The site on this YraN family protein from Timonella senegalensis poses a mixed chemical problem. An exposed strand edge offers backbone hydrogen bonds, a neighboring helix offers nonpolar side chains, and charged residues border both. A binder has to cover the nonpolar surface without stranding polar groups away from water.

Target sequence: MNQTSVPAPRAPKTRPAANNPHPQAKPASPEQTDPAQRGPQGNEPVRSVQLRNRQDVGVFGELLAARTLEMGGYVILERNWRGKGDLRGELDIIAQHGDTVCFVEVKTRATALLSSPAEAVTEKKLAALSRLAGAWLSNRDSYTPFVRIDVITVRVDLEPDTRILRGAVVSHLEDVTSWR

Starting minibinder, 63 residues: MIRKIKVTVNGETLVWEVEEKDIPRKIENVKEGLKRAIEKGWSPEFIEMAAKLLAKMEEIKNE

Structure prediction before any mutation:
């Protein structure tokens, strides 16, 4: 159920030319401490990540799931892939590890309370994911000897008043079709 | 048994919940991911997080 209507690039930073249309400030001469070197600032902001609503939470969860997969040696092939025609729904992440393609459903919650076990995926959801996976595979040029459906759950820990991210708990449940 | 592998980087805490029987395999997976991240020049934060996860899993494996 993840929404990707807005990638929230928590990295505000290539402060483009949001220069001041409001005048008076002369463009500061950089003090010759020019950015001759792009330091390792990347475009990440200084650790203050705020997840203000369900959409922010969902977007963050998908990003963290993709990072989790990458830390585990997976290569991300697709994010938020939708089938064509009458096929409804989307695959949150399609990733490859070795000769296996994994179709990964991401479930994200913003709860400070419960250390709940991983939630099961309903049979209806599994069937929908399987249909989407089949559609993606039918358009692929490469031979794919093994496939799997996985679930990654993400629970984010937010400061109650500010909703600034303090941490996250990730579980990667491999091959959920064999959990029956 | 599920083990919780907790690391903190830049004040943010990440916890992986991993079945203990899977830890040796997850160690090899993270070594692979770390190697790729270094080769591709990913952020120092990503590399530090992966390295810390690896170290914690090695500690658990050697208990």
């Amino acid at each position: 159920m993840n929404q990707t209507s807005v990638p929230a690039p928590r990295a505000p930073k290539t402060r483009p030319a949001a220069n001041n249309p409001h005048p008076q400030a002369k463009p500061a001469s950089p003090e010759q401490t020019d950015p001759a070197q792009r330091g390792p600032q990347g475009n990440e902001p200084v650790r203050s990540v705020q997840l203000r609503n369900r959409q922010d939470v969902g977007v963050f969860g998908e990003l963290l799931a993709a990072r989790t997969l990458e830390m585990g040696g997976y290569v991300i092939l697709e994010r938020n892939w939708r089938g064509k025609g009458d096929l409804r729904g989307e695959l949150d992440i399609i990733a490859q590890h070795g000769d296996t393609v994994c179709f990964v459903e991401v479930k994200t919650r913003a709860t400070a309370l419960l250390s709940s076990p991983a939630e099961a995926v309903t049979e209806k959801k599994l069937a929908a994911l399987s249909r989407l996976a089949g559609a993606w595979l039918s358009n692929r040029d490469s031979y794919t000897p093994f496939v799997r459906i996985d679930v990654i759950t993400v629970r984010v820990d937010l400061e109650p008043d500010t909703r600034i991210l303090r941490g996250a708990v990730v579980s990667h449940l491999e091959d959920v079709t064999s959990w029956r | 048994m599920i083990r919780k592998i907790k690391v903190t980087v830049n004040g943010e805490t990440l916890v992986w919940e991993v079945e203990e029987k899977d830890i040796p395999r997850k160690i090899e997976n993270v070594k692979e991911g770390l190697k790729r991240a270094i080769e591709k020049g990913w952020s120092p934060e990503f590399i530090e997080m992966a390295a810390k996860l690896l170290a914690k899993m090695e500690e658990i494996k050697n208990e």

All structures and changes in binding described here come from computation, not experiment.

At the start, the binder's second strand pairs with the target's strand edge between R166 and V170, while its first two helices meet the target around M71. Each round mutates the reference, the best design so far, which is initially the starting design.

## Round 1: K26E/N29D

K26E/N29D sharply decreases predicted affinity. In the reference's first helix, K26 forms a salt bridge with target E174, and N29 rests against target G72. The variant cannot be placed reliably. Repulsion between the new carboxylates and E174 is a plausible cause.

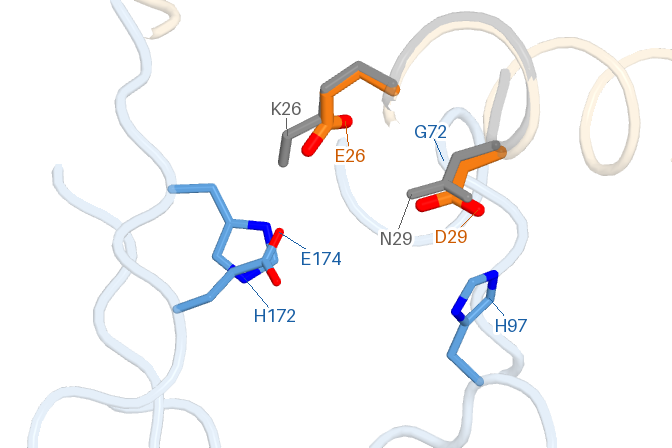
K26E/N29D overlaid on the reference pose near target G72, H97, H172 and E174, with old side chains gray, new ones orange and target residues blue. Each close-up shows one of several predicted models, with close polar atoms joined by dashes; the text counts only contacts that most of the models share.

## Round 2: E17R/R36M

E17R/R36M is expected to hurt binding badly. Binder strand residue E17 normally pairs with target R155, while helix residue R36 hydrogen-bonds to the backbone of target G73. No dependable pose emerges, but the mutations would confront R155 with a like charge and remove the donor to G73.

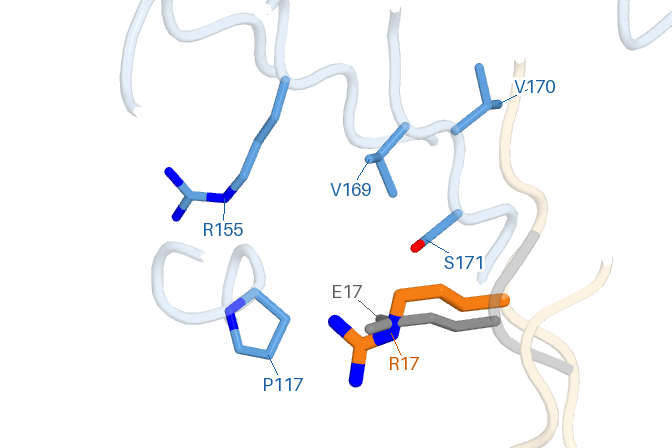
E17R with target P117, R155, V169, V170 and S171.

## Round 3: L14R/V15N

With L14R/V15N, predicted affinity decreases steeply. In the reference strand, L14 touches target L64, and V15 lies against target V169 while making backbone hydrogen bonds to A168 and V170. The variant's placement is uncertain. It may lose nonpolar packing, and asparagine favors strands less than valine does.

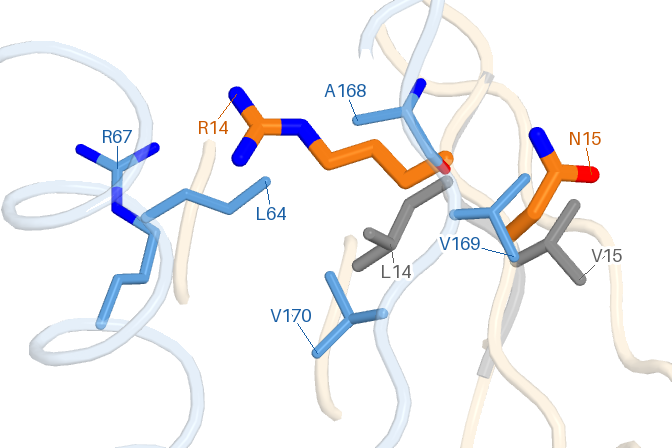
L14R/V15N overlaid on the reference pose near target L64 and A168 to V170.

## Round 4: N29L/A50V

N29L/A50V brings a large decrease in predicted affinity. Binder N29 originally meets target G72, and A50, in the second helix, meets target M71. With no trustworthy model of the new complex, the contacts do not explain the loss.

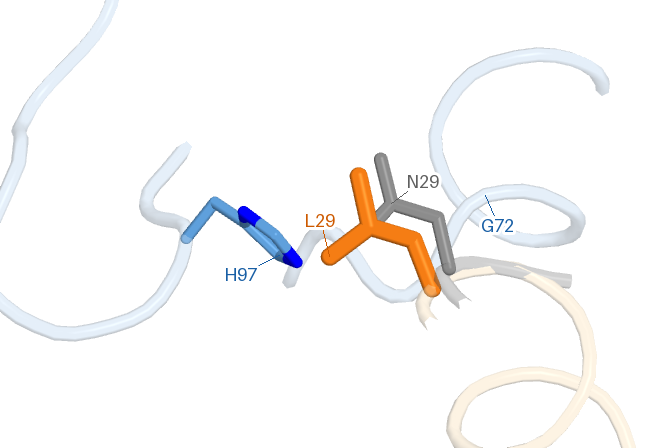
N29L overlaid on the reference pose near target G72 and H97.

## Round 5: K26L/N29S

K26L/N29S is expected to hurt considerably. Binder S29 preserves the contact with target G72, but L26 gives up the salt bridge to target E174 and finds no stable partner. The missing charge pair is a likely contributor, though the mutations are not tested separately.

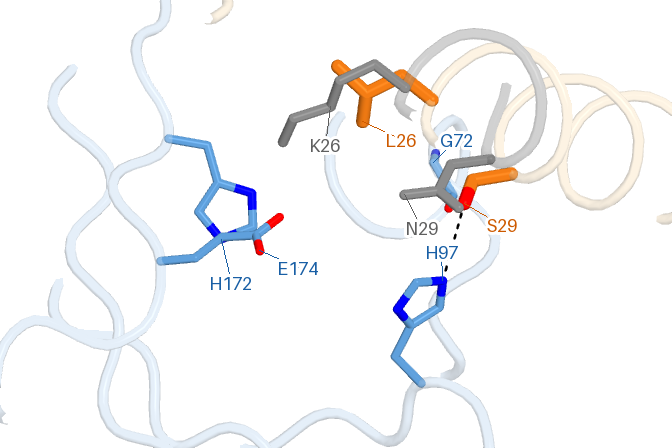
K26L/N29S with target G72, H97, H172 and E174.

## Round 6: E17Y/E32T

For E17Y/E32T, predicted affinity decreases greatly. The reference uses E17 for its salt bridge to target R155, and E32, in the first helix, to touch target G73 and hydrogen-bond to H97. The new pose is unresolved, but tyrosine lacks the charge and threonine may be too short to reach H97.

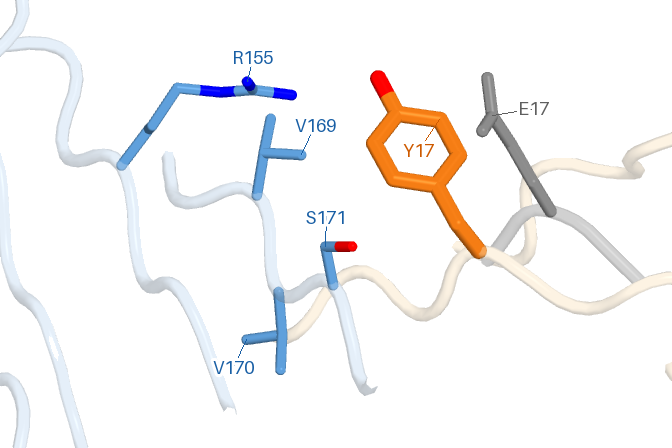
E17Y with target R155, V169, V170 and S171.

## Round 7: L14Q/L34V

L14Q/L34V strongly decreases predicted affinity. Binder Q14 still meets target L64, but V34 in the first helix loses leucine's glancing contact with target M71, and the binder shifts. A polar amide may be a poor partner for L64, and the smaller V34 could loosen the binder's own packing.

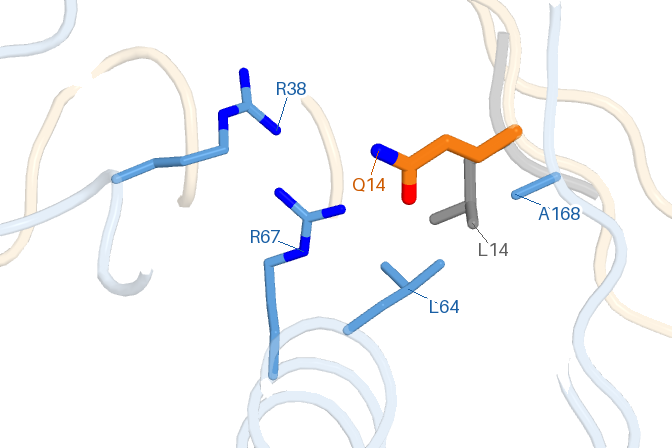
L14Q, with the reference overlaid on the new pose, near target R38, L64, R67 and A168.

## Round 8: N29L/V30Q

N29L/V30Q is expected to hurt severely. Binder L29 contacts target H97 instead of G72, and Q30 hydrogen-bonds to the backbone of target M71, a residue V30 only grazed. The binder also moves, separating its F46 from target E70. The new contacts apparently do not repay the rearrangement.

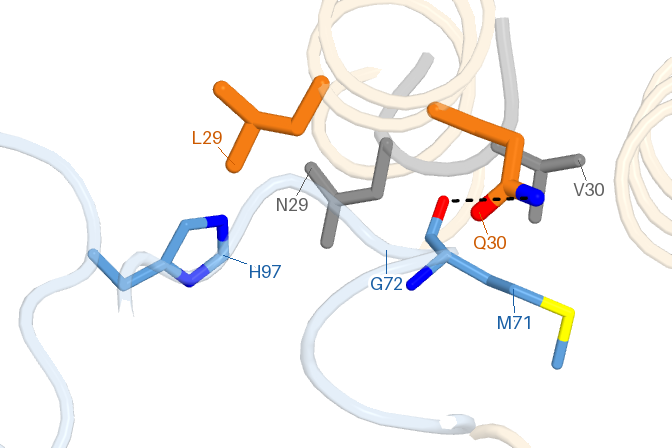
N29L/V30Q with target M71, G72 and H97.

## Round 9: W16K/A50V

After W16K/A50V, predicted affinity decreases sharply. In the reference, strand residue W16 covers target T68 and M71, and A50 also touches M71. The variant has no reliable placement. Losing the broad aromatic ring is probably costly, although A50V, shared with round 4, may contribute.

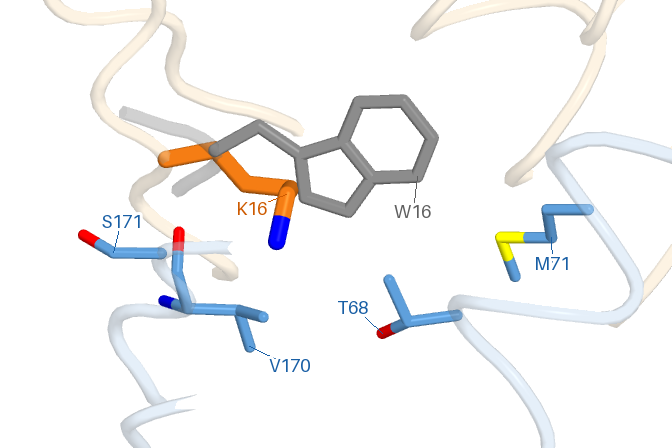
W16K overlaid on the reference pose near target T68, M71, V170 and S171.

## Round 10: V15D/E32L

V15D/E32L causes a large decrease in predicted affinity. Binder D15 retains valine's strand contacts, while L32 stays against target G73 but cannot hydrogen-bond to H97. The binder shifts, and its T13 loses a backbone hydrogen bond to target A168, perhaps because aspartate supports the strand poorly.

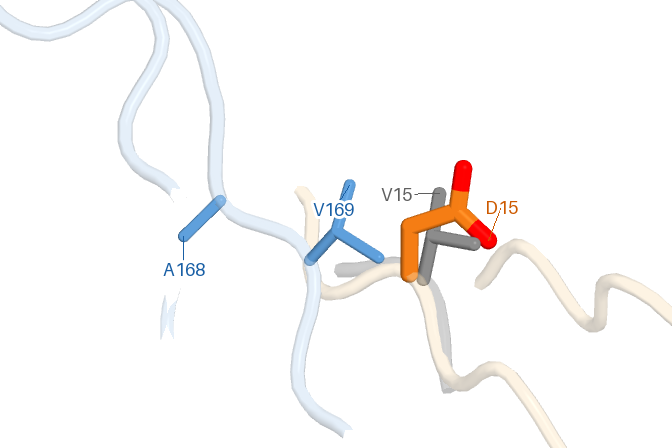
V15D, with the reference overlaid on the new pose, near target A168 and V169.

## Round 11: L34F/A50L

L34F/A50L is expected to hurt, though less than the preceding mutations. Like the residues they replace, binder F34 skims target M71 and L50 sits against it, but binder F46 loses contact with target E70. The extra bulk may disturb neighboring packing without gaining a new partner.

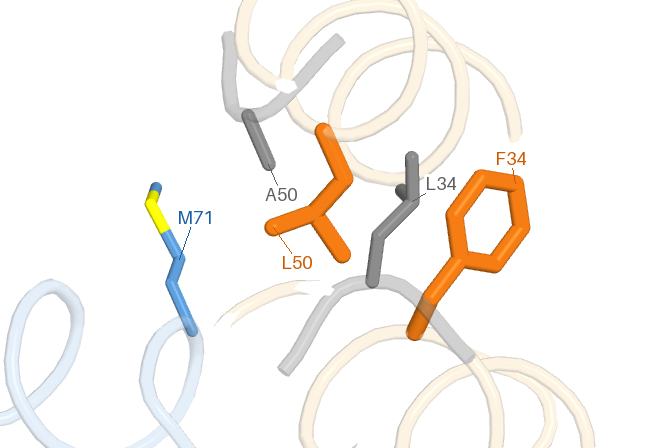
L34F/A50L with target M71.

## Round 12: G11N/K26Y

With G11N/K26Y, predicted affinity decreases. Binder loop position 11 remains in marginal contact with target R166, whereas Y26 loses the salt bridge to target E174 and makes no lasting replacement. This agrees with rounds 1 and 5 in suggesting that position 26 needs a positive charge.

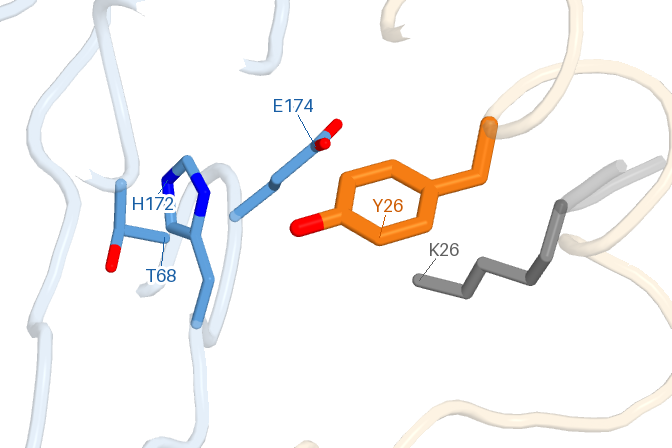
K26Y with target T68, H172 and E174.

## Round 13: V15T/F46H

V15T/F46H greatly increases predicted affinity and becomes the reference. Binder T15 keeps the backbone hydrogen bonds to target A168 and V170 and the packing against V169. Unlike asparagine or aspartate, threonine shares valine's strand-favoring branched shape, which may explain why it is tolerated.

In the second helix, F46 touched target R67, E70 and M71, while H46 keeps only M71 in a shifted pose. These contacts do not account for the gain, and neither mutation can be credited alone.

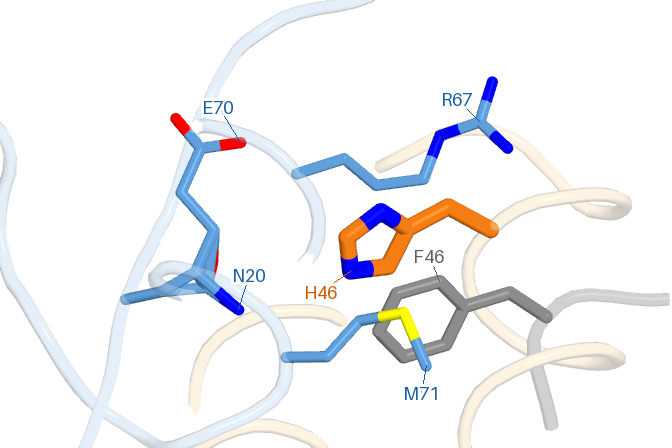
F46H with target N20, R67, E70 and M71.

## Round 14: G33D/L53V

Added to the new reference, G33D/L53V is expected to hurt badly. Binder G33, in the first helix, lies just within reach of target E70, M71 and G73, and L53, in the second, rests on M71. The variant's pose is uncertain. Aspartate could crowd or repel E70, and valine may fall short of M71.

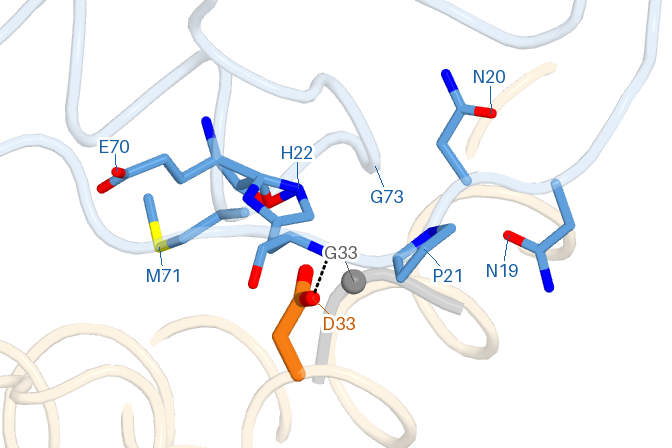
G33D with target N19 to H22, E70, M71 and G73.

## Round 15: N10P/G33Y

For N10P/G33Y, predicted affinity decreases steeply. Both binder positions previously only brushed the target; now loop residue P10 meets target V46, and Y33 lies against target E70 and M71. The binder moves, gaining hydrogen bonds from T13, N29 and H46 to target R166, G72 and R67, respectively.

However, binder R36 loses its hydrogen bond to target G73, and W42 parts from target E70. Together with round 14, this suggests that the favored pose leaves little room at position 33.

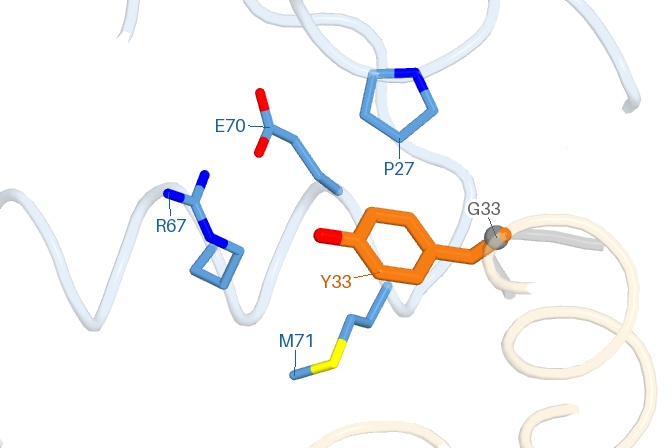
G33Y, with the reference overlaid on the new pose, near target P27, R67, E70 and M71.

## Round 16: L14V/W42K

L14V/W42K is expected to help, and both mutations are kept. The pose shifts, with binder V14 maintaining the nonpolar contact with target L64. In the binder's loop, K42 forms a salt bridge with target E70, which tryptophan merely leaned against. Charge pairing plausibly suits this glutamate better, though valine's strand preference may also contribute.

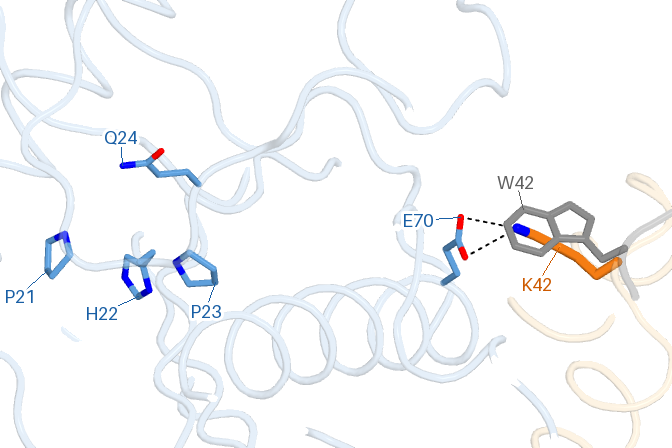
W42K with target P21 to Q24 and E70.

## What the predictions favor

The best design is L14V/V15T/W42K/F46H, with a confidently modelled interface and much higher predicted affinity than the start.

Final sequence: MIRKIKVTVNGETVTWEVEEKDIPRKIENVKEGLKRAIEKGKSPEHIEMAAKLLAKMEEIKNE

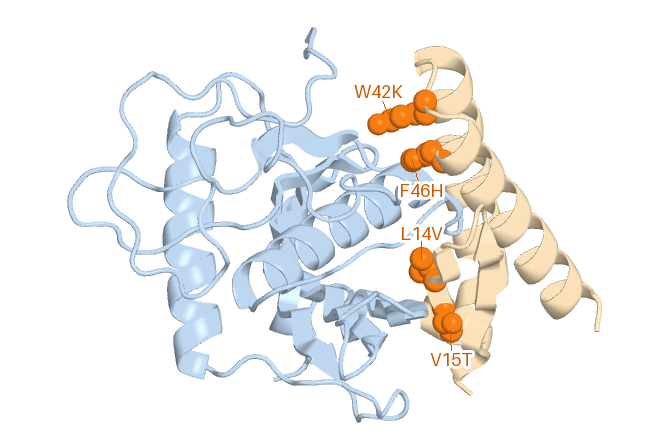
The final complex, with the target pale blue, the binder pale orange and side chains that differ from the start as orange spheres.

The predictions favor a binder strand whose positions 13, 15 and 17 pair with the backbone of target A168 and V170. They prefer a nonpolar side chain at 14 against target L64, and a branched one such as threonine at 15. Target M71 is the nonpolar center, surrounded by binder W16, H46, M49, A50 and L53.

Around this center, the favored side chains complement the target's charges: binder E12 and E17 pair with target R67 and R155, binder R25 and K26 with target E174, and binder K42 with target E70. Binder E32 and R36 add hydrogen bonds to target H97 and the G73 backbone.

Because mutations come in pairs, individual preferences remain inferences. The predictions argue against removing the charges at binder positions 17 and 26, making 14 polar, replacing the ring at 16, or enlarging G33 or A50. Extra contacts are not expected to help reliably when they displace existing ones.